Engineer: This site mixes exposed hydrophobic side chains with arginines, aspartates and loop backbone, so a binder has to cover nonpolar surface without stranding polar groups. The target is a DUF3310 domain-containing protein from Bifidobacterium: MNKHWVNDPINSPDHYTRSHPGMECIDLTVDTSFCMGNAIKYLWRYHSKGRPVEDLEKARWYLCRCIERGERIAWTRQQRDMLSRLIGQAETVVDCPEYRVWRGIALGDLDSALYDLDQLIEQEENQ

The starting design is a 64-residue minibinder: SELRRRLDRAEERARRLSPAFRDFFLPLVGPYRQRYADLDPDDPRVARFVAAAERIVDNAEAEQ

How do they meet?

Analyst: Binder helix 2 lays F21, F24, L28 and Y32 across target R80, L83, R103, A106 and L107, while helix 3 adds packing and salt bridges. These structures and all binding effects are computed, not measured, and may be mistaken.

Engineer: The start is our working design. What's the binding verdict on F24S, R48N and I56M?

Analyst: Unfavorable: much weaker predicted binding. The originals cover target R80, L83 and A106, pair with D111, and touch L107, respectively. The variant has no reliable placement, and the three effects can't be separated.

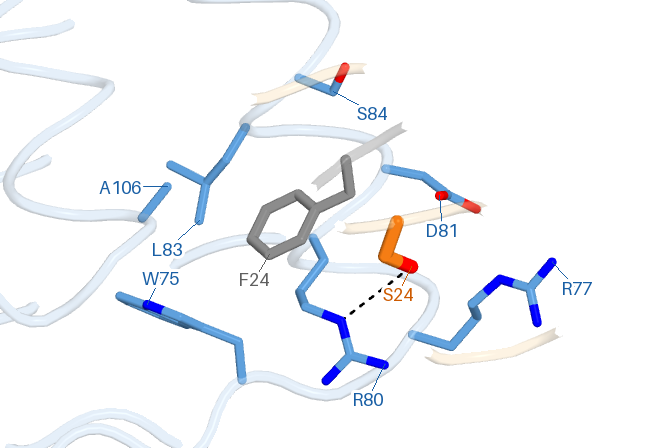
F24S near target R80, L83 and A106, with the old side chain gray, the new one orange and target residues blue. Each close-up shows one of several predicted models, with close polar atoms joined by dashes; a bond that most other predictions lack is treated as absent in the text.

Engineer: Give me a call on L28E, Y32E and R48N: keep, cut, or indifferent?

Analyst: Cut; modelled binding worsens sharply, with no dependable pose. Binder L28 and Y32 both cover target L107, where carboxylates are probably costly to bury. The salt bridge to target D111 also loses its arginine.

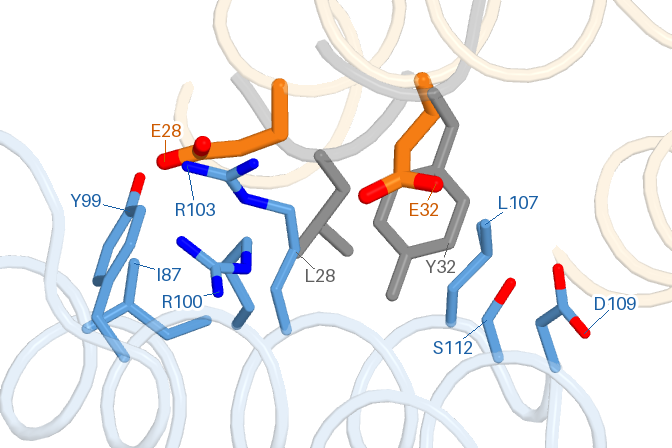
Y32E and L28E on the earlier pose, near target R103 and L107.

Engineer: Is the variant with F21V and F25N a stronger binder than the working design?

Analyst: No, it is predicted to be far weaker. In helix 2, F21 rests against target R80 and F25 grazes L107. Losing both rings may remove support for the interface, and the binder's position becomes uncertain.

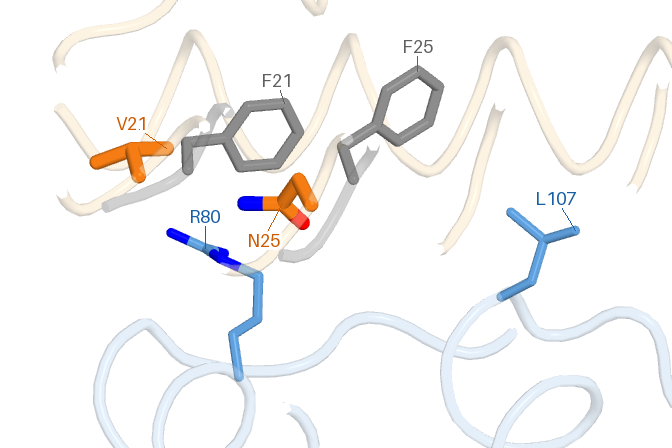
F21V and F25N on the earlier pose, near target R80 and L107.

Engineer: What's the verdict on D23L?

Analyst: Favorable: stronger predicted binding, so it enters the working design. In helix 2, D23 only brushes target S84, and leucine makes no lasting contact. The contacts don't explain the gain.

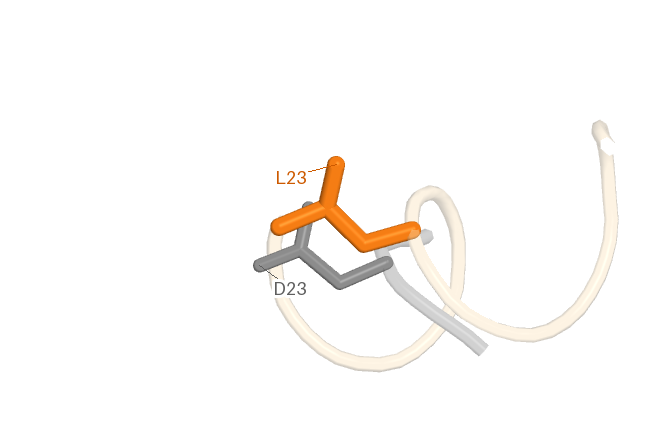
D23L, with no target residue close enough to draw.

Engineer: Keep or cut F24R, R48Y and A52R?

Analyst: Cut; computed binding falls steeply, and no clear pose emerges. The binder gives up its ring against target R80 and A106 and its charge beside D111. Arginine at binder position 52 may also crowd the target's G108 loop.

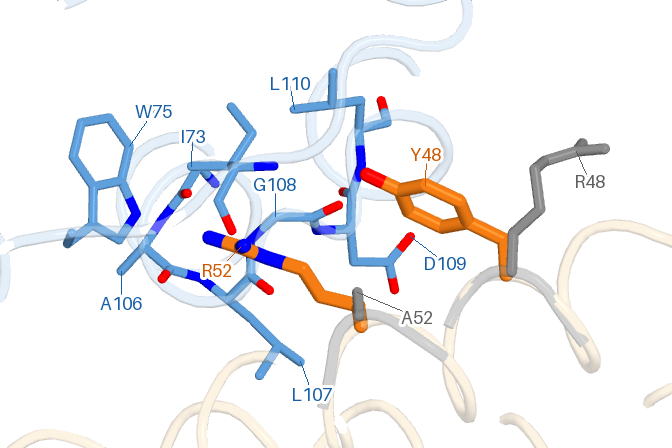
R48Y and A52R on the earlier pose, near target L107, G108 and D109.

Engineer: Do L28K and Y36R make a stronger binder?

Analyst: No, a far weaker one in the prediction, with no settled placement. Lysine brings charge where binder L28 meets target R103, A106 and L107. Arginine may not reproduce the tyrosine's hydrogen bonds to target D109 and S112.

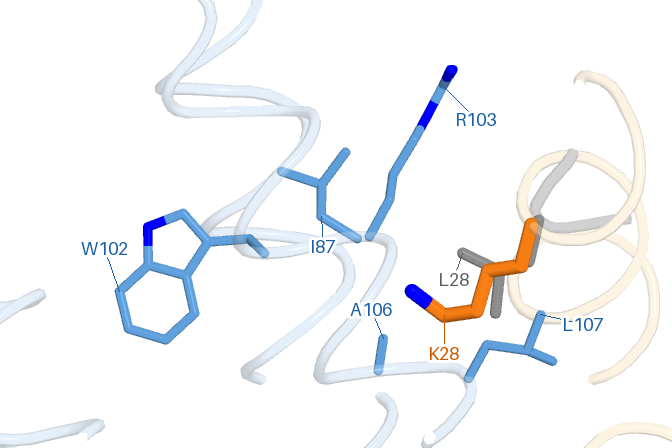
L28K on the earlier pose, near target R103, A106 and L107.

Engineer: What's the binding verdict on R55A?

Analyst: Unfavorable: weaker modelled binding. R55, in helix 3, lies against target R72 despite their like charges, while alanine hardly reaches it. The packing seems worth more than the repulsion costs.

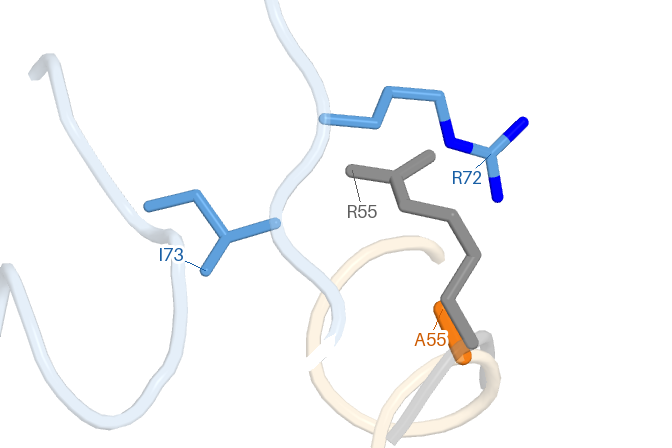
R55A beside target R72 and I73.

Engineer: Your call on F24N, R35Y and R45E?

Analyst: Cut; predicted binding is much worse and the pose unresolved. Besides losing the F24 ring, the binder loses R35's salt bridge to target D116, and E45 puts an acid where arginine touches target D111. Any of these could contribute.

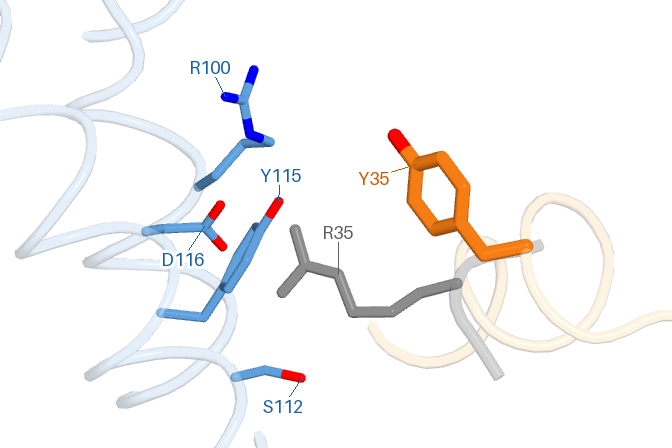
R35Y on the earlier pose, near target S112, Y115 and D116.

Engineer: Is the Y36L variant stronger?

Analyst: No, it is expected to bind far more weakly, and it can't be placed reliably. This helix 2 tyrosine hydrogen-bonds to target D109 and S112. Leucine is shorter and has no hydroxyl, suggesting that reach and a polar tip matter here.

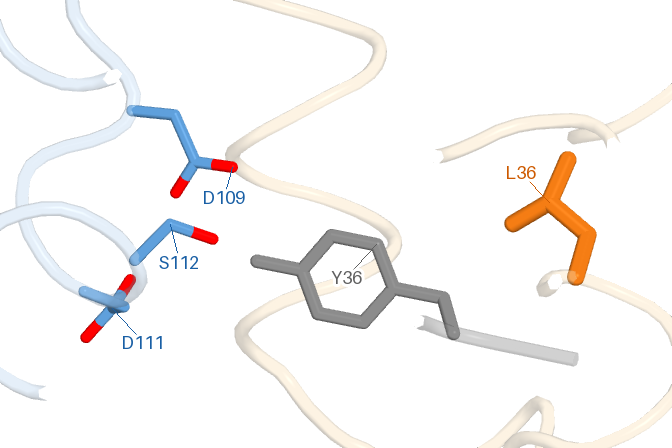
Y36L on the earlier pose, near target D109 and S112.

Engineer: And the verdict on A52S with I56Q?

Analyst: Favorable: much stronger predicted binding, and both helix 3 replacements join the working design. Where alanine only skims the target, serine hydrogen-bonds to the backbone of G108. Glutamine keeps isoleucine's contact with target L107 and adds bonds to the backbone of I73, W75 and L107. Binder N59 and E63 also gain bonds to the backbone of target W75 and R77. Satisfying exposed backbone probably helps, though neither replacement can take sole credit.

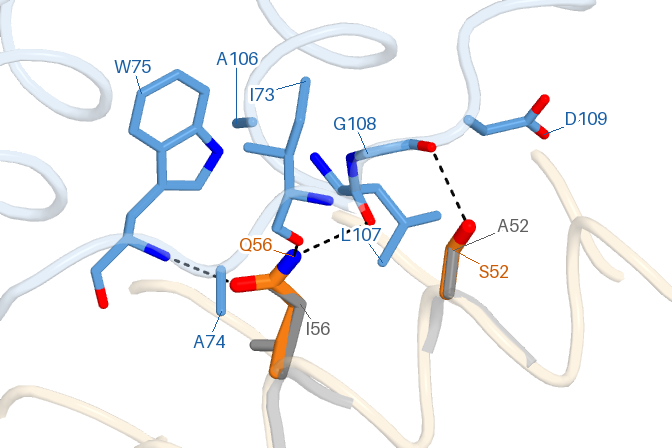
I56Q and A52S near target I73, W75, L107 and G108.

Engineer: Keep or cut Y32Q with N59E?

Analyst: Cut; modelled binding drops heavily, leaving no trustworthy pose. Binder Y32 bonds to the backbone of target R100 and G104, and N59 to that of W75. The pair may disturb both attachments.

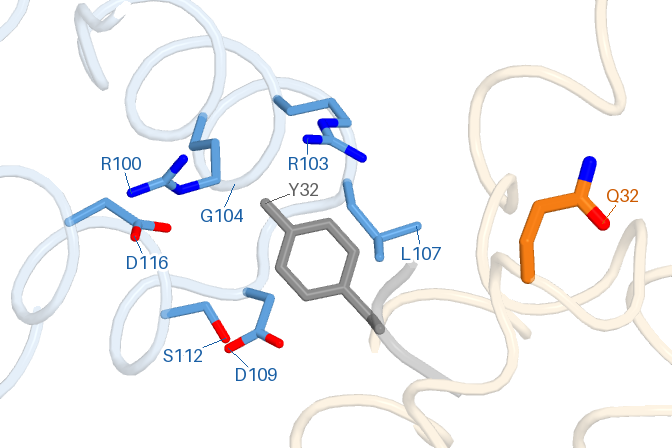
Y32Q on the earlier pose, near target R100, G104 and L107.

Engineer: Do F24V and Y32W beat the working design?

Analyst: No, computed binding is far weaker. Valine meets target S84 instead of R80 and A106. Tryptophan loses tyrosine's backbone bonds and only brushes target D109 and S112. Being hydrophobic or aromatic apparently isn't enough without a matching shape.

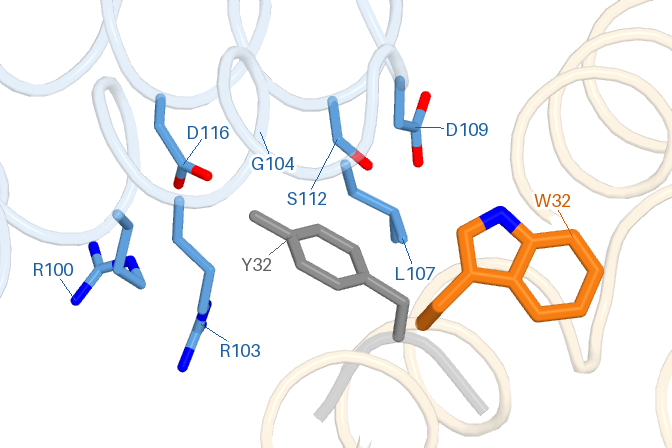
Y32W near target G104, D109 and S112.

Engineer: What's the verdict on R48I and A60W?

Analyst: Unfavorable: far weaker predicted binding, with no clear placement. Isoleucine cannot form the salt bridge to target D111, and tryptophan may be too bulky where alanine just reaches target R80.

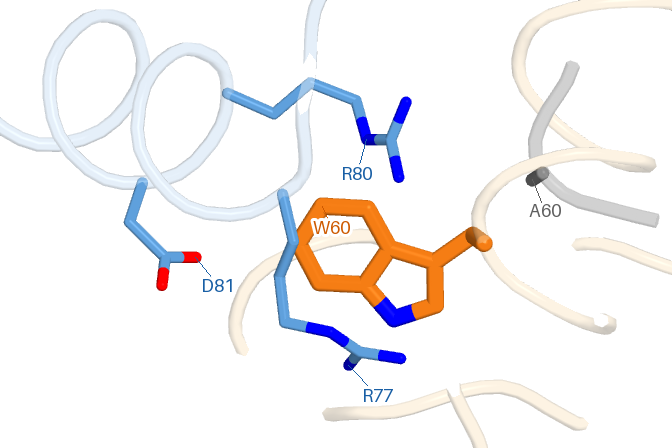
A60W near target R77, R80 and D81.

Engineer: Give me a call on Y32Q alone.

Analyst: Cut; expected binding worsens greatly. The binder shifts, Q32 merely grazes target E91, and binder L28 leaves target R103, A106 and L107. In this sequence, tyrosine appears to help hold helix 2 in place.

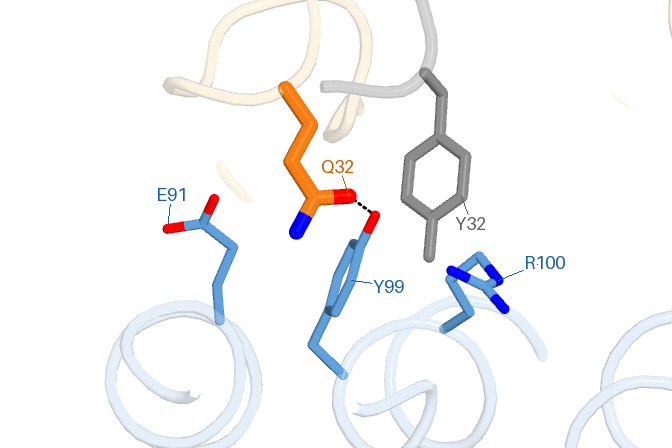
Y32Q near target E91, Y99 and R100, with the old binder laid onto the new pose.

Engineer: Is the design with F24L, L28K and A60D stronger?

Analyst: No, far weaker by prediction, and its pose is uncertain. Leucine replaces the ring against target R80 and A106, lysine brings charge toward R103 and L107, and aspartate replaces an alanine near R80. Both designs containing L28K fare badly, but neither isolates it.

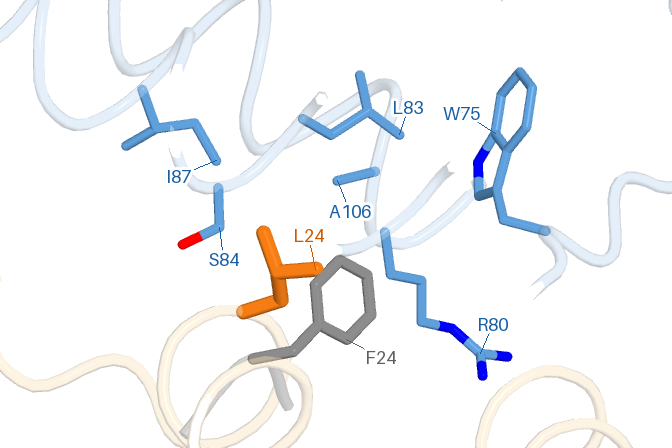
F24L near target R80, L83 and A106.

Engineer: What's the binding verdict on F25Y and R35W?

Analyst: Unfavorable: weaker computed binding. Binder position 25 loses contact with target L107. Tryptophan still touches target S112, but gives up arginine's hydrogen bond there and its salt bridge to D116. Either replacement could account for the decline.

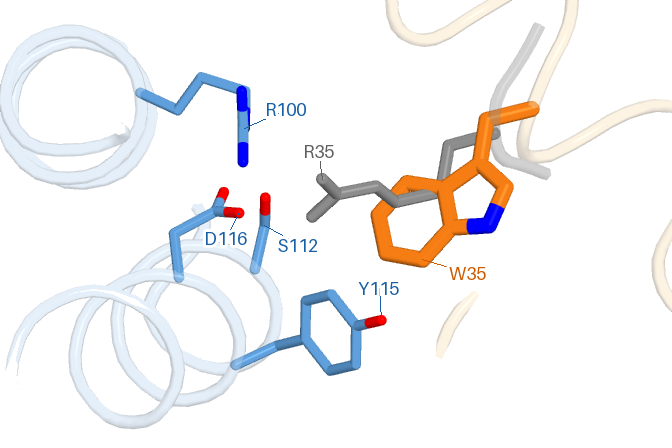
R35W near target S112, Y115 and D116.

Engineer: Keep or cut L3A, Y32Q and N59E?

Analyst: Keep; predicted binding improves, and all three enter the working design. Q32 trades tyrosine's backbone bonds for hydrogen bonds to target R103, D109 and S112, still touching L107. E59 stays against target A74 but loses the bond to W75. Without L3A, the same pair fares far worse, yet position 3, in helix 1, makes no stable target contact either way. The contacts don't explain that reversal, so it deserves caution.

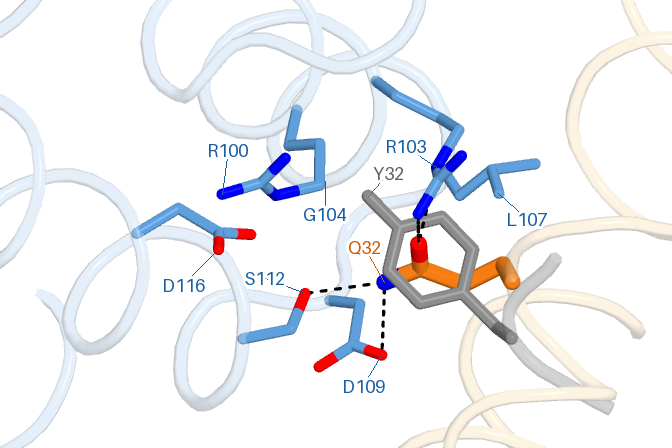
Y32Q near target R103, L107, D109 and S112.

Engineer: Do L28F, Q56E and E63N give a stronger binder?

Analyst: No, modelled binding is far weaker, without a reliable pose. Phenylalanine may crowd leucine's place among target I87, R103 and L107. Glutamate lacks glutamine's hydrogen-bond donor for the target backbone around I73 and W75, and asparagine forfeits the salt bridges to R77 and R80.

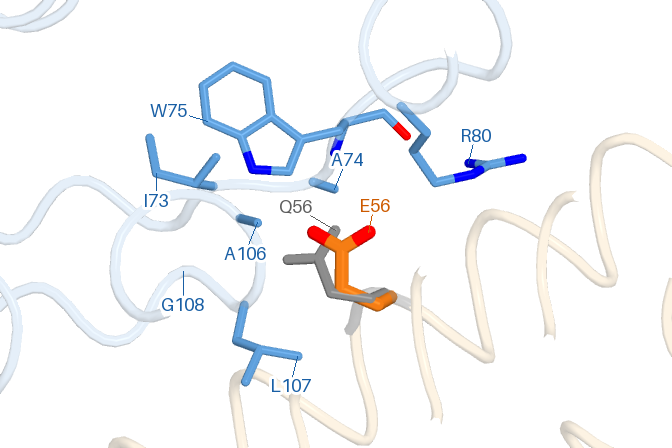
Q56E on the earlier pose, near target I73, W75 and L107.

Engineer: Which design comes out best overall?

Analyst: The one carrying L3A, D23L, Y32Q, A52S, I56Q and N59E. It is predicted to bind far better than the start, with a confidently modelled interface: SEARRRLDRAEERARRLSPAFRLFFLPLVGPQRQRYADLDPDDPRVARFVASAERQVDEAEAEQ

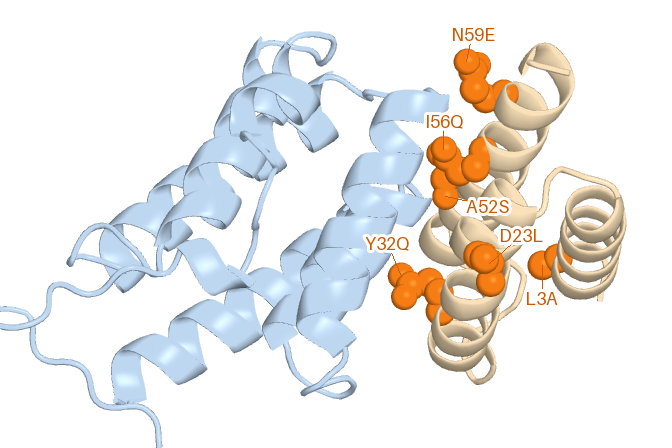
The final complex, with the target pale blue, the binder pale orange and side chains that differ from the start as orange spheres.

Engineer: So what does this target want from a binder?

Analyst: The predictions favor a hydrophobic center, with binder F21, F24, F25 and L28 covering target R80, L83, I87, A106 and L107. Beside it, they favor neutral polar side chains that reach target backbone, as S52 and Q56 do, and a tyrosine at binder position 36 facing target D109. At the rim, binder R35, R48 and E63 pair with target D116, D111, and R77 and R80, respectively, while R55 supplies packing against target R72.

They disfavor shrinking or charging the center and removing those salt bridges, although that evidence comes from combined replacements. Single replacements argue against leucine at binder position 36 and alanine at 55. Position 32 seems to need both hydrogen bonding and contact with target L107, which tyrosine provides, while glutamine is favored only alongside L3A and N59E.